How does a small protein grip a surface where greasy side chains lie among charged ones? This site on archease from Heimdallarchaeum, a helix with neighbouring strands and loops, posed that problem: covering nonpolar groups is generally favourable, but taking water from a charge is costly unless a partner replaces it.

The target sequence was: MGNYRLLENETTGDFAFEAYGSSLEELFKYAGLATMSAMVDLSQLQGKQEYSFEIESPNLNMLFYEFLSELIFVKDVKMVFFTDFEIQIRENSGYKLHCKAKTTPIDNLKQDHFTDVKAATMHHLIVEKQGEQWYCKAILDL

The starting design, a 91-residue minibinder, was: GELSEEEIKEELVEIGRAFVRDRGKGREAAKKFVKKLRQSKIYRSKKFNEEIRELIFLLYRYFQKNRSGSEDENEKAIEEVASQLDNILKR

This is the structural model for those sequences.
């Protein structure tokens, strides 16, 4: 049941998506894939290197915002795209996230031009449980 | 528009200090410097650019992990990373 959907809109300055998962980990995985898909054809990513990170946050919305912000920052500084997310989230006086993902250097791709995601925004950003599944929405600044 | 060794060192220190104050401000400062570095004619070597970006990333990871360091500890960490530039430039 986990997946993501890009939200079609007339605004040229941002890119919105929704995602669903049966767990928070699955939800964040699809949100990460949605974020990369705004910039690159995911089928081109072979994931030959690895990157790991940890995030602590007092609540899910901030955890989600910091997760997306990490991916975007690492993309900008290390010039890579992410795939194959392995995520663990624990709740203990807040939230702790550990992520291990594969990376592909941007320079190794055939695509000459990428839509650039500048930042995740807090505008309309949400993570919530809907029935037996998790839902999120984010708007990315292009 | 060419970046001197001293200018690169100053930028690394400023990025480190930005990470200390606000992680988002630090990310913004680092992103701006990486863009500037890629546009520099003298430092367009992919290897050199990559090594400088690794120094930026060391600052990022350090302050991600050490959120409550004293001012002295933070400045020492920044200086230590910035001094690694000397090793890169000797090559």

All structures and effects on binding described here were computed, and none was measured.

The starting design faced the target with its second and third helices. It served as the first reference, the best design so far, on which each round was built and against which it was compared.

Round one, p.Arg27Tyr + p.Arg61Ala, was predicted to be strongly deleterious. On the binder's second helix, Arg27 had formed a salt bridge with target Glu66 and rested against target Phe73. Tyrosine kept the Phe73 contact, touched target Ser69 and hydrogen-bonded to target Glu70, but could not supply the charge. On the third helix, alanine gave up Arg61's hydrogen bond to the backbone of target Ser52. Either loss could have mattered, since the mutations came together.

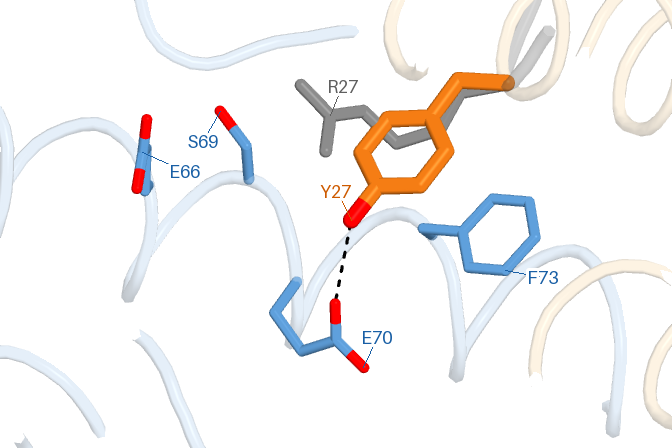
The p.Arg27Tyr mutation, with the old side chain in gray, the new one in orange, and target Glu66, Ser69, Glu70 and Phe73 in blue. Each close-up shows one of several predicted models, with close polar atoms joined by dashes; the text counts only contacts that most of the models share.

Round two introduced p.Ala30Leu, and the prediction was again strongly deleterious. The methyl group of Ala30, on the binder's second helix, had sat against target Phe73. With leucine, the complex could not be modelled reliably, so its contacts remained unknown. Plausibly the larger side chain had no room beside the ring.

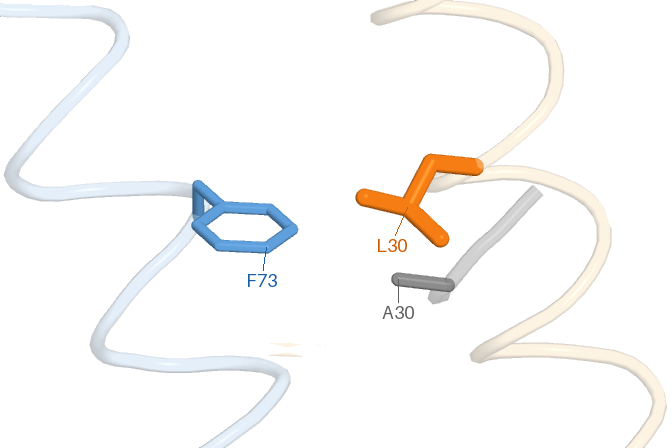
The p.Ala30Leu mutation beside target Phe73.

In round three, p.Arg67Asp was predicted to be neutral. This binder loop arginine had only grazed target Glu56, and aspartate found no lasting partner. Even a charge reversal apparently mattered little at the fringe of the interface.

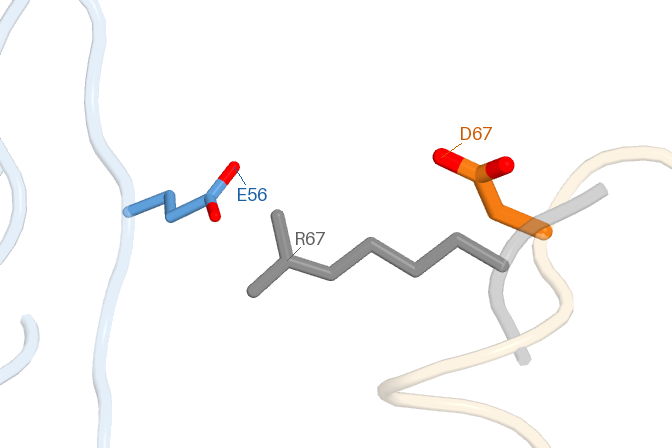
The p.Arg67Asp mutation with target Glu56.

Round four combined p.Phe57Trp + p.Tyr60Trp, a pair predicted to be deleterious. On the binder's third helix, Phe57 had lain against target Tyr51, Val74 and Lys78, and tryptophan lost Val74. Binder Trp60 still covered target Glu70 and Phe73, but lacked tyrosine's hydrogen bond to Glu70. Binder Arg61 also lost its backbone hydrogen bond. The bigger rings seemed to fit less well, though neither could be blamed alone.

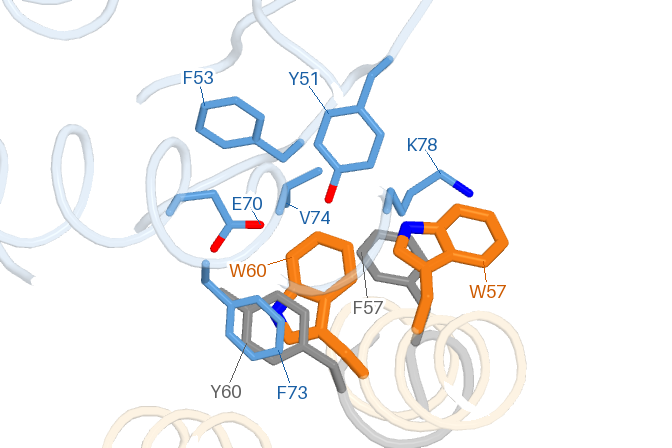
The p.Phe57Trp + p.Tyr60Trp mutations among target Tyr51, Phe53, Glu70, Phe73, Val74 and Lys78.

For round five, p.Arg23Glu + p.Arg38Tyr, the predicted effect was neutral. Both positions lay on the binder's second helix. Glutamate gave up a faint contact with target Glu66, while tyrosine leaned on target Met79 as arginine had, suggesting that either side chain could cover it. Elsewhere, binder Arg27 moved its salt bridge from target Glu66 to Glu70 and bonded to the backbone of target Ser69, and binder Ile56 met target Val77. Neutral mutations were not carried forward.

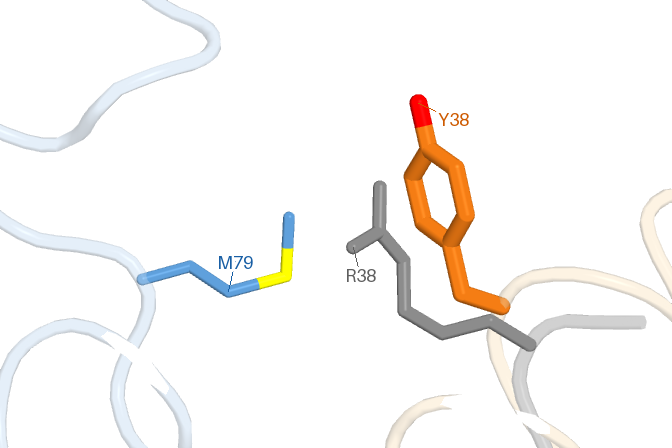
The p.Arg38Tyr mutation beside target Met79.

Round six, p.Val34Phe + p.Arg61Leu, was predicted to be deleterious. On the binder's second helix, Val34 had touched target Val77, and phenylalanine reached Asp76 as well. Its neighbours fared less well: binder Lys31 stopped packing against target Asp76, and binder Arg38 left target Met79. Leucine lost the backbone hydrogen bond of Arg61, and binder Glu50 came near the similarly charged target Asp107. The ring may have disturbed its surroundings, but its effect was not isolated.

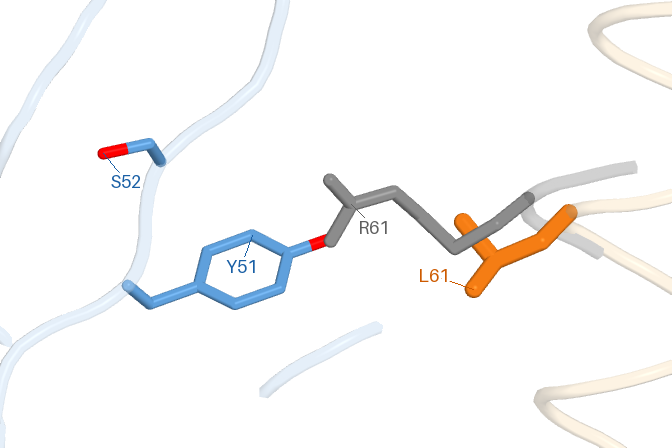
The p.Arg61Leu mutation with target Tyr51 and Ser52.

Round seven brought p.Lys31Arg, which was predicted to be strongly beneficial. Lys31, on the binder's second helix, had packed and formed a salt bridge with target Asp76, and hydrogen-bonded to the backbone of target Lys118. Arginine traded that hydrogen bond for packing against Lys118, and bridged both Asp76 and Asp116 of the target. Its broad guanidinium group can serve neighbouring carboxylates at once, which probably outweighed its closeness to the positive target Lys75.

Binder Lys35 also gained a salt bridge with target Asp116, and binder Arg27 reached target Ser69, although binder Val34 slipped off target Val77. This design became the reference.

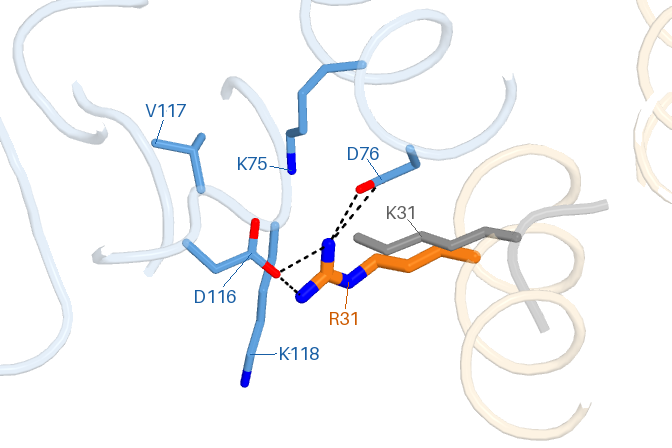
The p.Lys31Arg mutation among target Lys75, Asp76, Asp116, Val117 and Lys118.

In round eight, p.Phe57Pro drew a strongly deleterious prediction. In the new reference, binder Phe57 contacted target Tyr51, Val77 and Lys78, whereas proline reached only Val77. Some packing appeared elsewhere, but binder Ala30 lost target Phe73, and binder Gln64 lost its hydrogen bond to target Glu70. Proline cannot donate a backbone hydrogen bond, so it may have distorted the third helix as well as covering less surface.

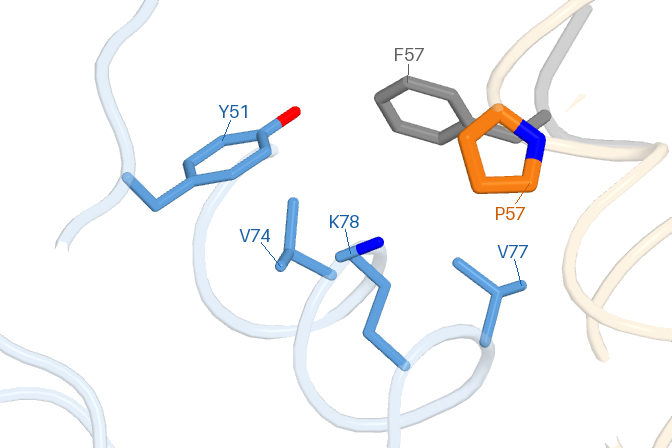
The p.Phe57Pro mutation with target Tyr51, Val74, Val77 and Lys78.

Round nine, p.Arg61Asn, was predicted to be deleterious. In this reference, binder Arg61 hydrogen-bonded to target Tyr51 and formed a salt bridge with target Glu70. The shorter, uncharged asparagine held neither, and the bond from binder Gln64 to Glu70 also vanished. Extra packing by binder Ile56 and Phe57 apparently did not make up for those polar losses.

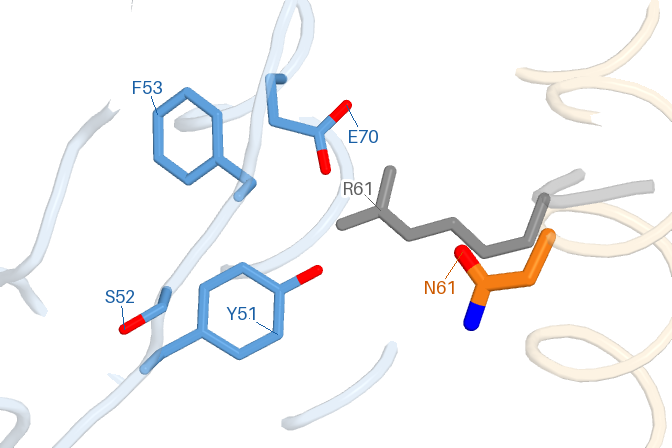
The p.Arg61Asn mutation with target Tyr51, Ser52, Phe53 and Glu70.

Round ten paired p.Arg23Leu + p.Phe57Met, and the predicted effect was beneficial. Binder Arg23 had by then formed a salt bridge with target Glu66, which leucine merely brushed. Methionine kept target Val77 and Lys78 and exchanged Tyr51 for Phe73. Binder Val34 and Ile56 both settled onto Val77, while binder Lys46 lost a salt bridge with target Asp107 and binder Arg53 left target Met79. A flexible nonpolar chain may have let the helices fit more closely, though neither mutation was tested alone. Both joined Arg31 in the new reference.

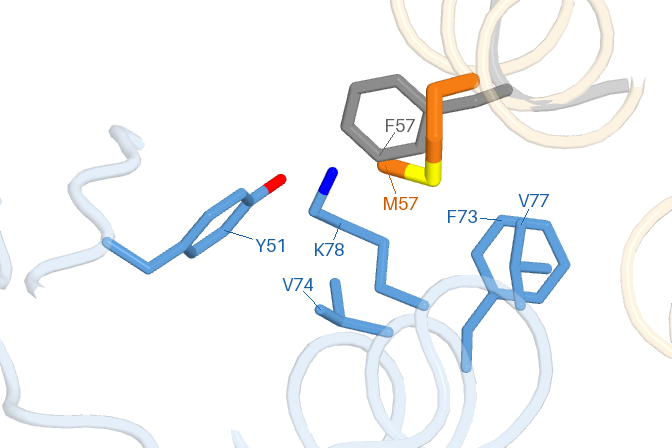
The p.Phe57Met mutation among target Tyr51, Phe73, Val74, Val77 and Lys78.

In round eleven, p.Arg61Lys was predicted to be neutral. Lysine reproduced arginine's hydrogen bond to target Tyr51 and its salt bridge with target Glu70, and binder Met57 picked up Tyr51. Here, unlike at binder position 31, the two positive side chains seemed interchangeable.

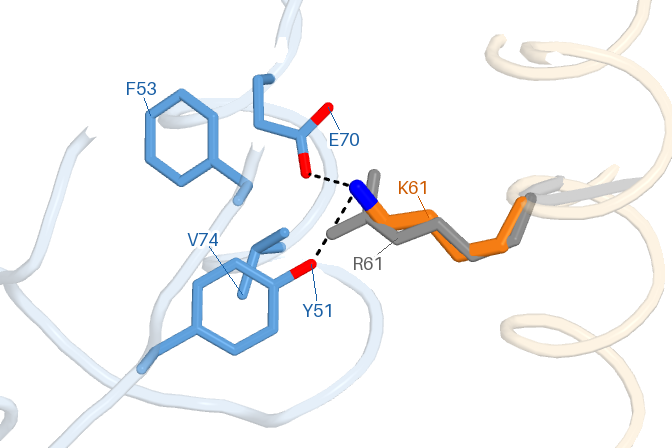
The p.Arg61Lys mutation with target Tyr51, Phe53, Glu70 and Val74.

Round twelve made p.Glu54Thr, also neutral in the prediction. Glu54, on the binder's third helix, had formed a salt bridge with target Lys78, and threonine made no stable contact. An ion pair can gain little over the same charges in water, which might explain why this one was dispensable.

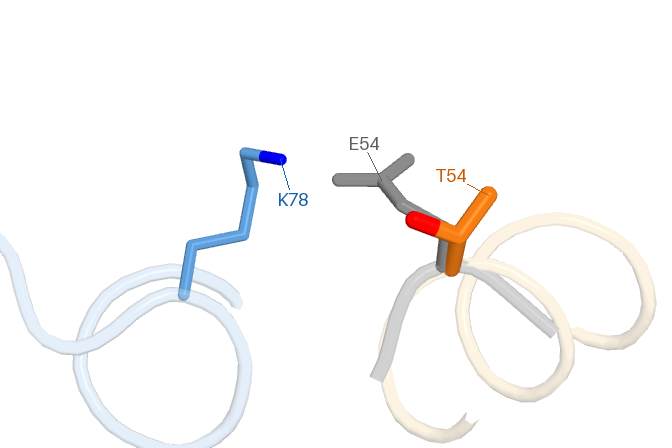
The p.Glu54Thr mutation beside target Lys78.

For p.Arg53Lys + p.Arg61Tyr, in round thirteen, the prediction was neutral. On the binder's third helix, Lys53 preserved arginine's packing and backbone hydrogen bond with target Val77. Tyrosine kept the bond to target Tyr51 and replaced the salt bridge to target Glu70 with a hydrogen bond and packing. These substitutes appeared adequate, even though binder Ile56 lost target Val77 and binder Met57 lost target Lys78.

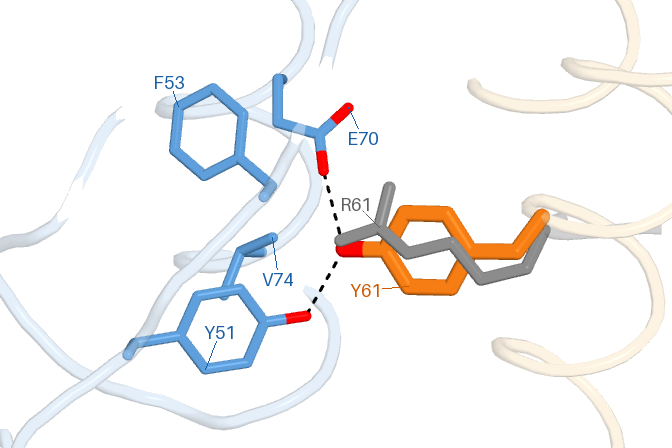
The p.Arg61Tyr mutation with target Tyr51, Phe53, Glu70 and Val74.

Round fourteen, p.Gln64Leu, was predicted to be neutral. The glutamine, on the binder's third helix, had hydrogen-bonded to target Glu70, while leucine only skimmed target Glu54 and Glu70. With binder Tyr60 and Arg61 also serving Glu70, that bond was perhaps redundant.

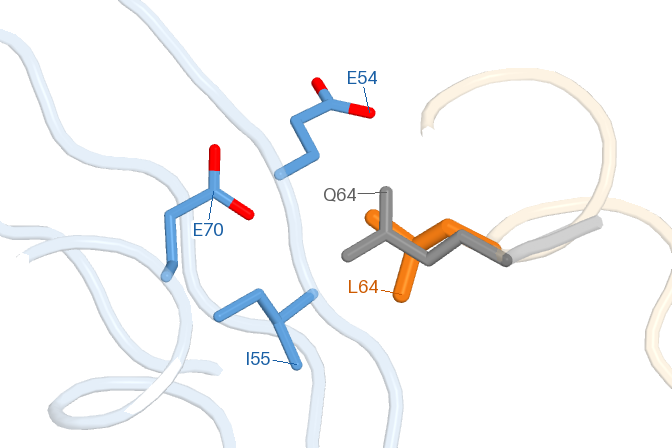
The p.Gln64Leu mutation with target Glu54, Ile55 and Glu70.

In round fifteen, p.Arg27Leu came out deleterious in the prediction. Leucine retained arginine's contact with target Phe73 but lost target Ser69 and the salt bridge with target Glu66. Binder Phe19 also came off Phe73. Binder Arg67 took up Glu66 and bonded to the backbone of target Glu56, without rescuing the design. As round one had hinted, position 27 seemed to need a charged tip as well as a nonpolar stem.

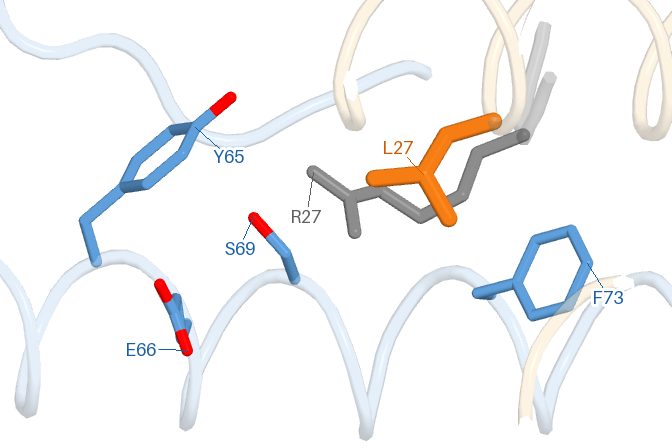
The p.Arg27Leu mutation among target Tyr65, Glu66, Ser69 and Phe73.

Round sixteen introduced p.Arg61Ile, and it was predicted to be neutral. Isoleucine lost arginine's bonds to target Tyr51 and Glu70 and made no lasting contact in their place. Asparagine had lost the same bonds at a cost, so these contacts alone did not explain the difference. That earlier round had used a different reference and also lost the binder's Gln64 hydrogen bond, and asparagine is generally less suited to a helix.

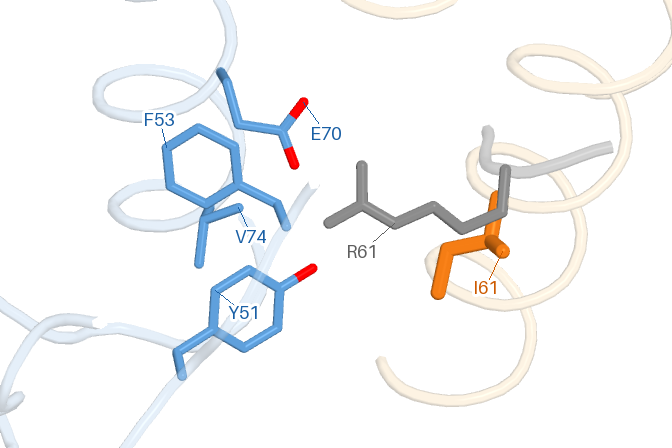
The p.Arg61Ile mutation with target Tyr51, Phe53, Glu70 and Val74.

The best design overall was therefore that of round ten, carrying p.Arg23Leu + p.Lys31Arg + p.Phe57Met. Its interface was modelled with confidence, and the mutations together were predicted to be strongly beneficial relative to the start.

Its sequence was: GELSEEEIKEELVEIGRAFVRDLGKGREAARKFVKKLRQSKIYRSKKFNEEIRELIMLLYRYFQKNRSGSEDENEKAIEEVASQLDNILKR

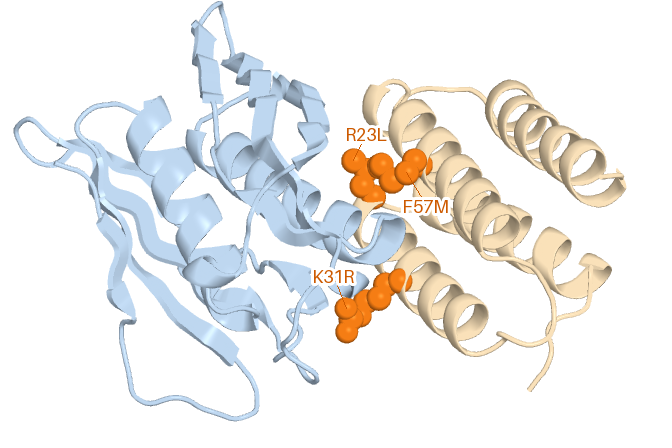
The whole final complex, with the target in pale blue, the binder in pale orange, and the side chains changed by p.Arg23Leu + p.Lys31Arg + p.Phe57Met as orange spheres.

So what did this target want from a binder? The predictions favoured a close nonpolar fit around target Phe73 and Val77, provided by a small alanine at binder position 30, valine at 34, isoleucine at 56 and methionine at 57, the last introduced together with leucine at 23. Around that patch they favoured partners for the target's acids: above all arginine at binder position 31 for Asp76 and Asp116, then arginine at 27 for Glu66, with tyrosine at 60 both covering Phe73 and bonding to Glu70.

Binder positions 38, 53, 54, 64 and 67 tolerated the replacements tried, and 61 accepted lysine, tyrosine or isoleucine in the final reference, although asparagine had been deleterious earlier. The predictions argued against leucine at 30, proline at 57 and an uncharged residue at 27, and, less certainly because those mutations came in pairs, against phenylalanine at 34 and tryptophans at 57 and 60.